Engineer: An arginine on one of the target's helices meets both helices of our minibinder's binding face. The target is a HigA family addiction module antitoxin from Idiomarinaceae, or possibly one domain of it.

Target sequence: MRLQMNRVPTHPGTVLLERILKPRQLSLQKAAVNLGVSAKHLSEITRAMKPVTPSMAYRIELATGFSAEMFLRMQIKHDLYQLRQQHFDDVTAIT

Starting binder: FAEGLRRLMRDLKRRGISRSDALLATEDFREAFLEANPGLFSEADEEELDAITARVFYAYYPQ

This is the structural model for those sequences.
């Protein structure tokens, strides 16, 4: 059998939770206040259910010093991986 | 894993790589390690690798 297993790239919300919030012992409720968003929205991001948008990435940069570009690059990588698992029958190459 | 990650961190710190770029590099390192060893690590093992990654990162880029 020649099964090759691919891993989904780390979601930027997972990095926010595991590398930034947890080491600082910040609850989602406290972090949501710092970011100016609802705790529900932040929870969805940290569970990889919602994207880190440019607006959210900038809020995180202002609050934490970790660059918005870092989060957006991670989000792009994650999203493109998922798109590459799909077929697009309606797209032809431009030559 | 842990020693390879420390070597990476020492190299990045010596090169003046930003804290954010270093965090990205640790995620790439961890992802590559897991991809190279498919099916070898449980959920608990991955959580431990996650904890090691955070600990090593902050040893070189404290906040």
């Amino acid at each position: 059998m020649r099964l090759q297993m691919n891993r989904v790239p780390t979601h930027p919300g997972t990095v926010l939770l595991e590398r930034i919030l947890k080491p600082r012992q910040l609850s989602l409720q406290k972090a949501a206040v710092n970011l100016g968003v609802s705790a529900k929205h932040l929870s969805e991001i940290t569970r990889a259910m919602k994207p880190v948008t440019p607006s959210m990435a900038y809020r995180i940069e202002l609050a934490t010093g970790f660059s918005a570009e870092m989060f957006l690059r991670m989000q792009i990588k994650h999203d493109l991986y998922q798109l590459r698992q799909q077929h697009f029958d309606d797209v032809t190459a431009i030559t | 894993f842990a020693e390879g990650l420390r070597r990476l961190m020492r190299d990045l710190k010596r090169r003046g790589i930003s804290r954010s770029d270093a965090l990205l590099a640790t995620e790439d390192f961890r992802e590559a390690f897991l991809e190279a060893n498919p099916g070898l690590f449980s959920e608990a093992d991955e959580e431990e690798l996650d904890a090691i990654t955070a600990r090593v990162f902050y040893a070189y880029y404290p906040q």

How do they fit together?

Analyst: The structures and every shift in binding come from computation, not measurement. That arginine is target R19. Binder helix 2 runs past it, over a hydrophobic patch of target V15, F66, M70 and M74, and on to the loop carrying target R7 and T10. Helix 3 lies against target R19, P23 and R24. Every edit is made in the template, meaning the best binder so far.

Engineer: Binder Y58 rests on target P23 and hydrogen-bonds to target R24 and the backbone of target R19. What does Y58F do?

Analyst: Predicted affinity falls sharply, and the binder has no reliable placement on the target. Phenylalanine keeps the ring and lacks only the hydroxyl, which suggests that the tyrosine's hydrogen bonds help anchor helix 3.

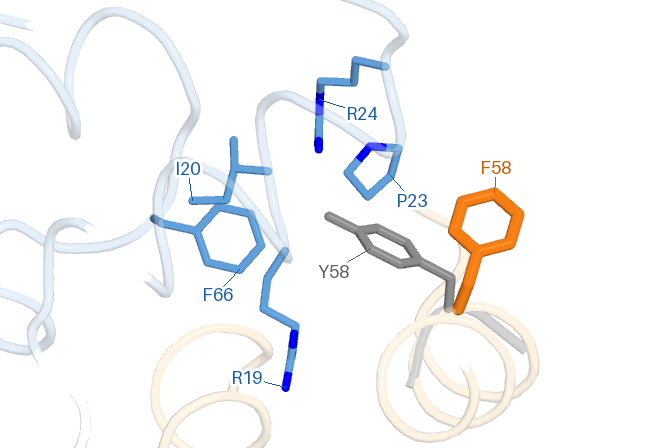
Y58F overlaid on the template, with the old side chain gray, the new one orange, and target residues including R19, P23 and R24 blue. The close-ups each come from a single predicted structure, whose polar contacts are dashed; the description keeps to bonds found in a majority of the models.

Engineer: Binder L24 sits against target M70 and M74, and binder T53 against target R19. What about L24A with T53Q?

Analyst: That design scores far below the template, and its bound position is uncertain. Alanine may leave the methionines poorly covered, or glutamine may crowd the arginine, but the effects cannot be separated.

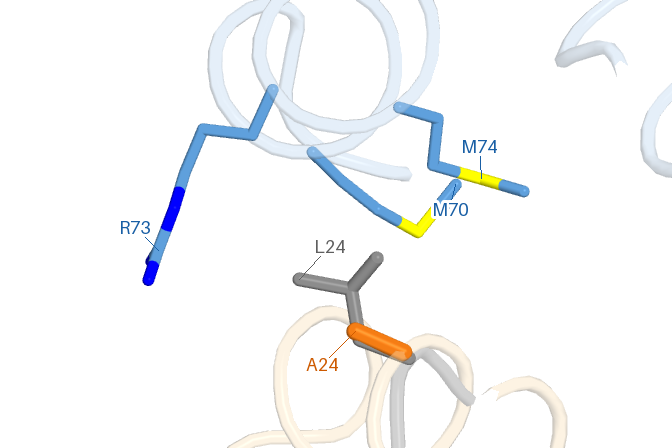
L24A in the template's pose, beside target M70, R73 and M74.

Engineer: Binder E27 forms a salt bridge with target R19, hydrogen-bonds to target T10 and touches target V15. How does E27Q fare?

Analyst: It is predicted to be very damaging, with no convincing complex. Glutamine is nearly the same size and can still hydrogen-bond, so the negative charge facing the arginine is probably what matters.

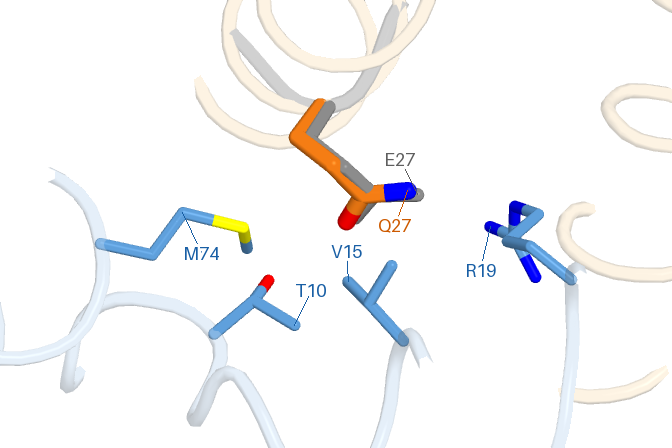
E27Q superimposed on the template near target T10, V15 and R19.

Engineer: Binder S20 touches target M70 and hydrogen-bonds to the backbone of target S67, while binder E35 bonds to the backbone of target R7. What happens with S20K and E35F?

Analyst: The modelled interaction gets much weaker, and no dependable arrangement emerges. Either edit could break a hydrogen bond to the target's main chain while adding bulk, so neither takes the blame alone.

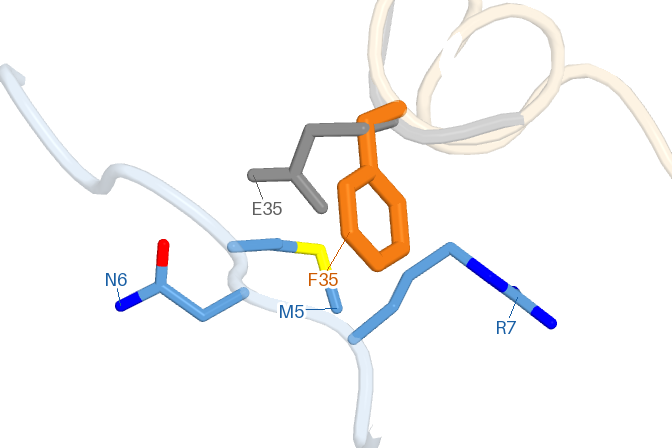
E35F overlaid on the template beside target M5, N6 and R7.

Engineer: Suppose that serine takes the edit S20H, together with R30N, where the binder's arginine hydrogen-bonds to target T10?

Analyst: Predicted affinity drops a long way, leaving the docking unresolved. Histidine may be too large for the serine's place, and asparagine may be too short to reach the threonine.

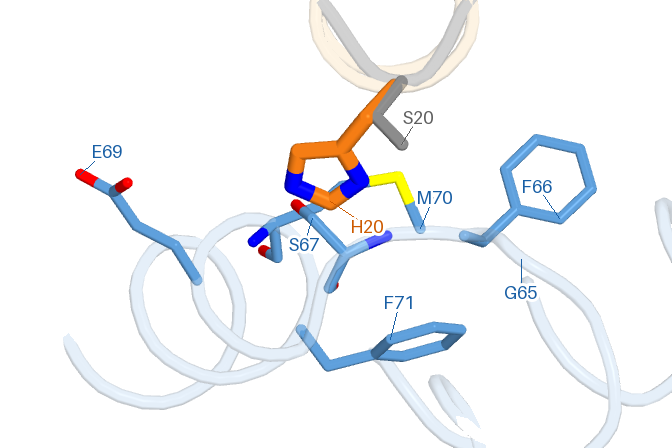
S20H in the template's pose, near target F66, S67 and M70.

Engineer: The binder has its own R19, lying on target F66 near the like charge of target R24. What about R19K with E27D, which alters the glutamate paired with target R19?

Analyst: The pair scores far below the template and has no trustworthy bound structure. Both charges survive, so geometry is the likelier problem. Aspartate may fall short of its partners, though the lysine could also contribute.

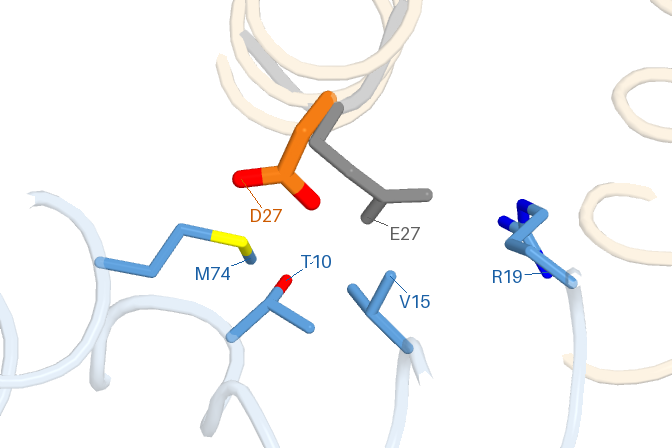
E27D from the design with R19K, overlaid on the template near target T10, V15 and R19.

Engineer: And E27D with D21P, where the binder's original aspartate only grazes target R73?

Analyst: This is also predicted to be severely damaging, and the binder's position is unclear. Proline can disrupt helix 2 regardless of contacts. E27D is suspect because both designs share it, but it never appears alone.

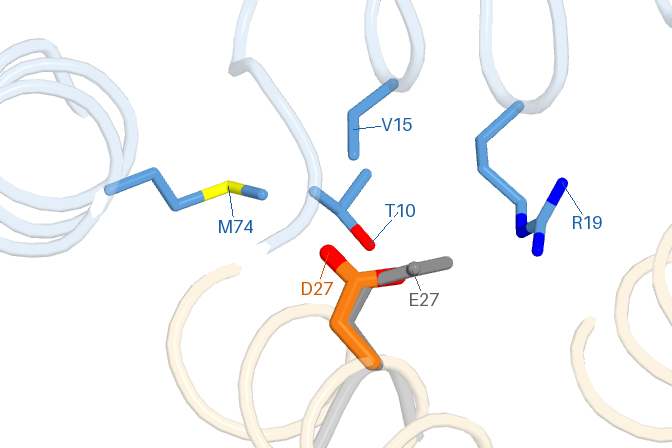
E27D from the design with D21P, overlaid on the template near target T10, V15 and R19.

Engineer: Binder E31 hydrogen-bonds to the side chain and backbone of target T10 and pairs with target K77. Binder D50 pairs with target R19 and sits near the like charge of target E18. What do E31D and D50S do together?

Analyst: The modelled interaction becomes far weaker, without a settled binding mode. Shortening the glutamate could pull it from its partners, and serine gives up a salt bridge. This design alone cannot tell us which matters.

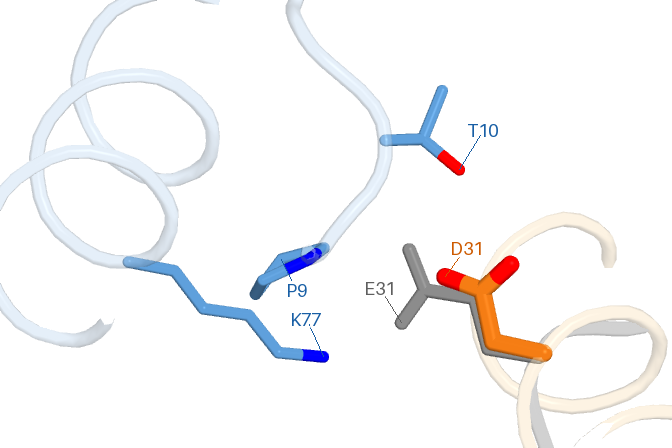
E31D superimposed on the template beside target P9, T10 and K77.

Engineer: Back at binder L24, on target M70 and M74, what does L24F do alone?

Analyst: Predicted affinity falls steeply, and the new contacts cannot be assigned with confidence. Phenylalanine is still hydrophobic, so its broad, rigid ring is probably the wrong shape for this spot.

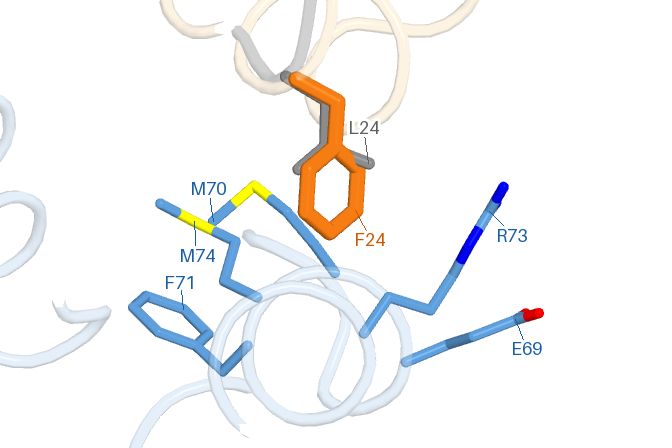
L24F in the template's pose, among target M70, R73 and M74.

Engineer: And L24Y, against the same methionines?

Analyst: It too scores far below the template, with no reliable placement. Adding a hydroxyl does not rescue the ring, which supports the idea that the space suits leucine's size and branching.

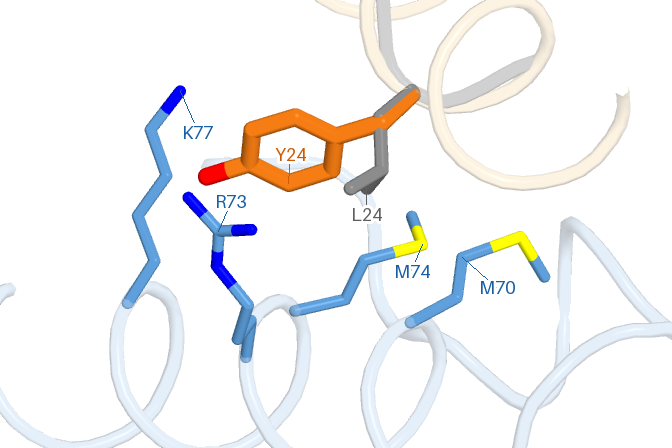
L24Y overlaid on the template near target M70, R73, M74 and K77.

Engineer: What about E35W, replacing the glutamate that bonds to the backbone of target R7?

Analyst: It is predicted to be damaging, though less severely than the preceding edits. The bound arrangement is doubtful. A plausible cause is that tryptophan cannot accept a backbone hydrogen bond as a carboxylate does.

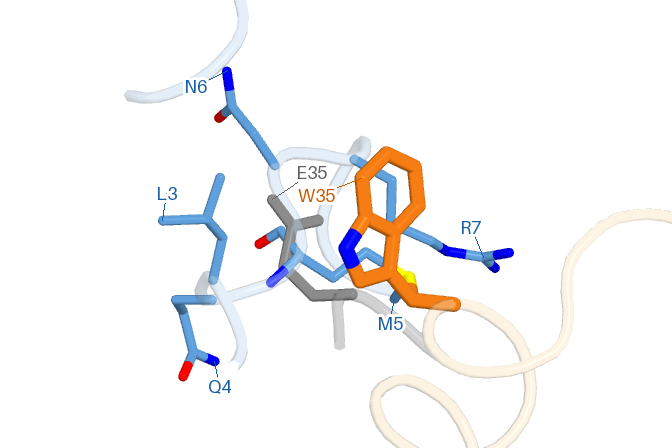
E35W beside the target stretch from L3 to R7.

Engineer: What does D50S do by itself, replacing the aspartate between target E18 and R19?

Analyst: Predicted affinity rises, and this design becomes the template. Serine only brushes those target residues. Binder T26 gains a hydrogen bond to target R19, and binder R30 no longer sits close to that arginine's charge, although binder T53 loses its packing there and binder L23 leaves target V15. Relief from like charges may outweigh the lost salt bridge. The result also points to E31D as the harmful half of the earlier pair.

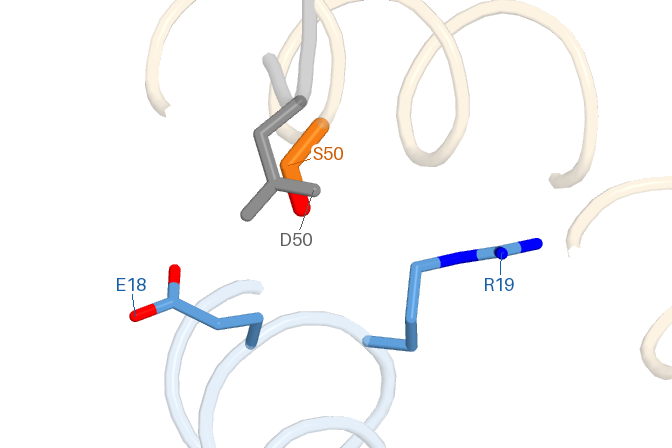
D50S next to target E18 and R19.

Engineer: With binder S50 making only light contact there, what does S50E do?

Analyst: It scores below the new template. Glutamate restores a salt bridge with target R19, while binder R30 ends up near the like charge of target R7. Both acids form that bridge and both trail serine, so a small neutral side chain seems to suit the position better.

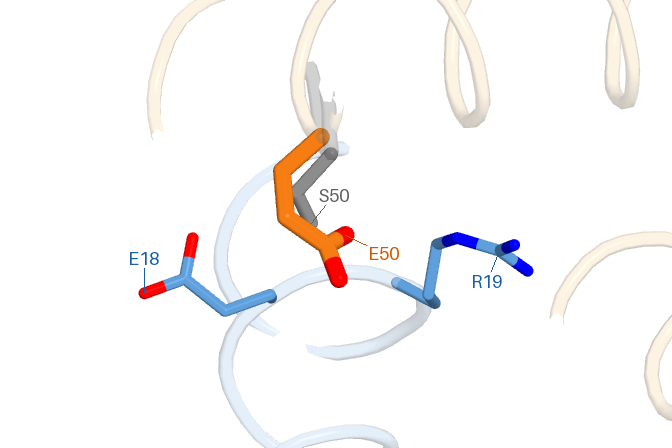
S50E alongside target E18 and R19.

Engineer: In this template, binder E35 lies against target M5 and R7 and bonds to the backbone of target N6 and R7. How does E35W fare here?

Analyst: The modelled interaction gets weaker again. Tryptophan merely skims target R2 through M5 and R7, and the hydrogen bonds are gone. The loop apparently offers the ring no pocket to compensate.

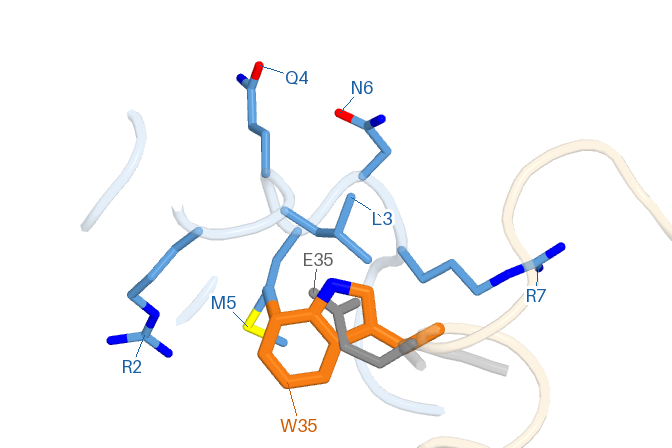
E35W with the target stretch from R2 to R7.

Engineer: Binder L23 nestles against target R19, F66 and M70. What about L23D?

Analyst: Predicted affinity falls heavily, and no credible complex forms. Despite the nearby arginine, this spot is largely hydrophobic, and burying a carboxylate there would probably cost both packing and hydration.

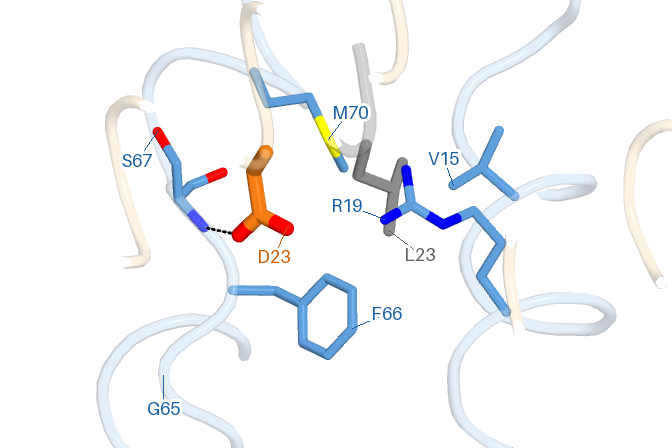
L23D among target V15, R19, F66 and M70.

Engineer: What does E31M do to the glutamate that links target T10 and K77?

Analyst: It is predicted to be highly damaging, leaving the binder's position uncertain. Methionine has similar reach but no carboxylate, whereas the earlier aspartate has the carboxylate but less reach. The position appears to need both.

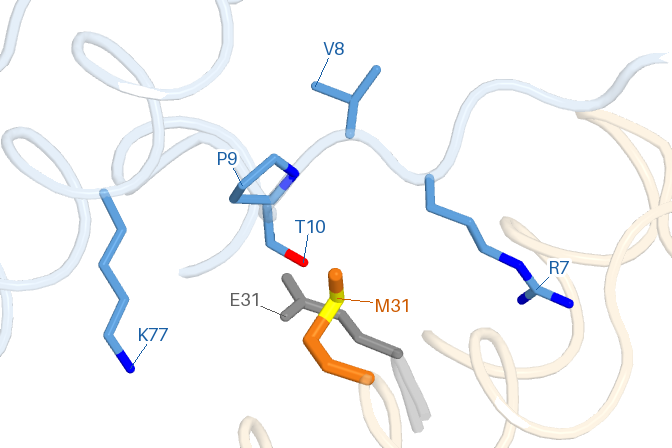
E31M near target P9, T10 and K77.

Engineer: Binder S20 still bonds to the backbone of target S67, and binder R30 to target T10. What happens with S20K and R30N?

Analyst: The design scores far below the template and lacks a well-defined docking. Each edit has appeared in another poorly scoring pair, but neither is isolated. Losing either hydrogen bond could be responsible.

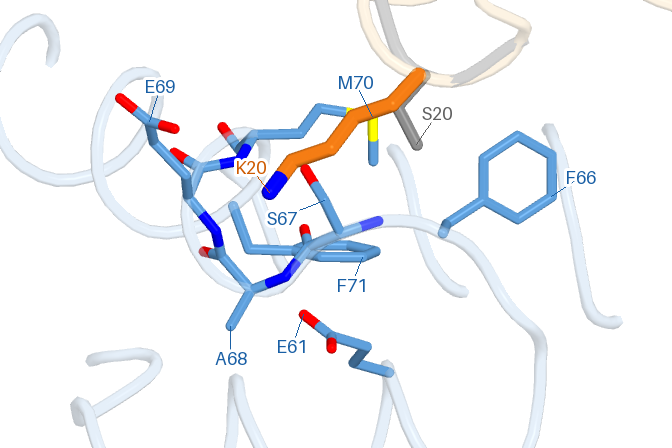
S20K overlaid on the template near target F66, S67 and M70.

Engineer: Binder E46, on helix 3, makes a salt bridge with target R7. What about E46W?

Analyst: The modelled interaction gets much weaker. Tryptophan settles against target M5 and T14, and some packing appears elsewhere, but the salt bridge is gone. Binder L34 loses target R7, binder E31 and E35 lose hydrogen bonds to target T10 and N6 respectively, and binder R30 approaches the like charge of target R19. The glutamate may help hold this target loop in position for helix 2.

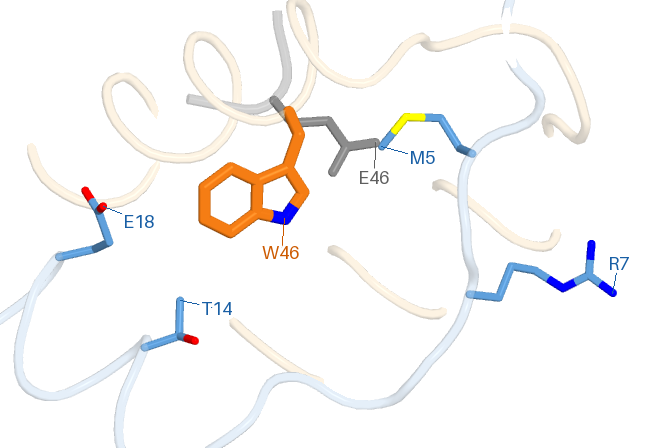
E46W beside target M5, R7, T14 and E18.

Engineer: Binder R19 lies on target F66, bonds to the backbone of target T64 and sits near target R24. Binder A54 hardly reaches target E18, R19 and P23. What do R19Q and A54T do?

Analyst: Together they are predicted to be strongly advantageous, and both are carried forward. The glutamine keeps the contact with target F66, bonds to the backbone of target G65 and removes a positive charge near target R24. The threonine fits against target R19 and P23, hydrogen-bonding to that arginine and the backbone of target E18. Target R19 also trades its bond to binder T26 for bonds to binder S50, though binder R30 is close to it again. Less repulsion and a better-filled gap could both help, but neither edit can be credited alone.

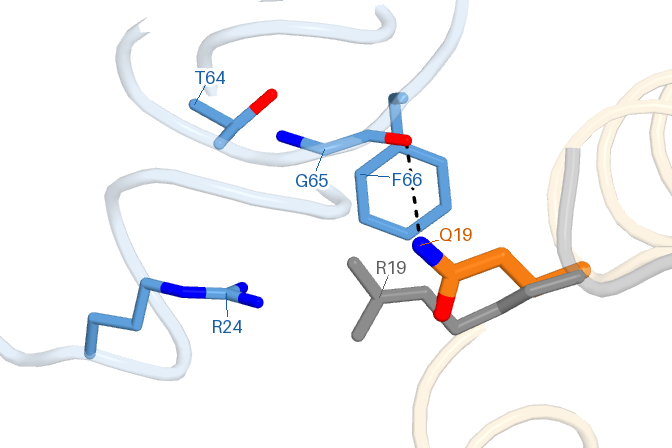
Binder R19Q near target R24, T64, G65 and F66.

Engineer: Which design is best overall?

Analyst: The one carrying R19Q, D50S and A54T. It scores far above the start, and its interface is predicted with confidence.

Final binder: FAEGLRRLMRDLKRRGISQSDALLATEDFREAFLEANPGLFSEADEEELSAITTRVFYAYYPQ

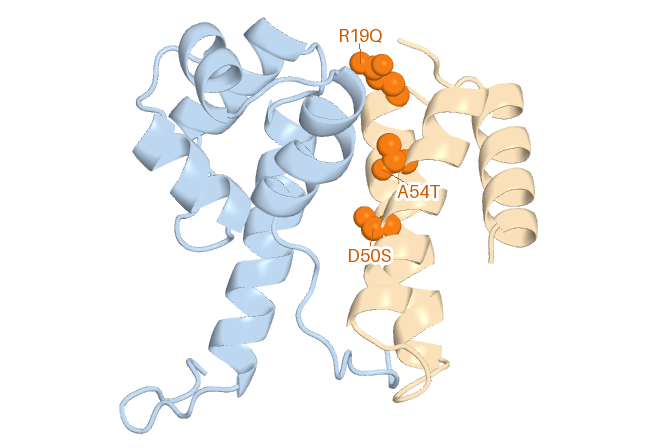
The final complex, with the target pale blue, the binder pale orange and the side chains changed by R19Q, D50S and A54T as orange spheres.

Engineer: So what does this target want from a binder?

Analyst: The predictions favor leucines at binder positions 23 and 24 on the hydrophobic patch, surrounded by precisely placed polar groups. Glutamate suits position 27 facing target R19, position 31 between target T10 and K77, and positions 35 and 46 along the loop around target R7. Binder Y58 appears to need its hydroxyl. Binder S20 and R30 are reasonable to keep, although the evidence comes only from paired edits.

Around target R19, the predictions favor small, neutral hydrogen-bonding residues on helix 3: serine at binder position 50, and threonine at 54 when combined with glutamine at 19 on helix 2. They argue against aromatic rings at binder positions 24, 35 and 46, an acid at 23 or 50, a neutral residue at 27 or 31, and a shorter side chain at 31.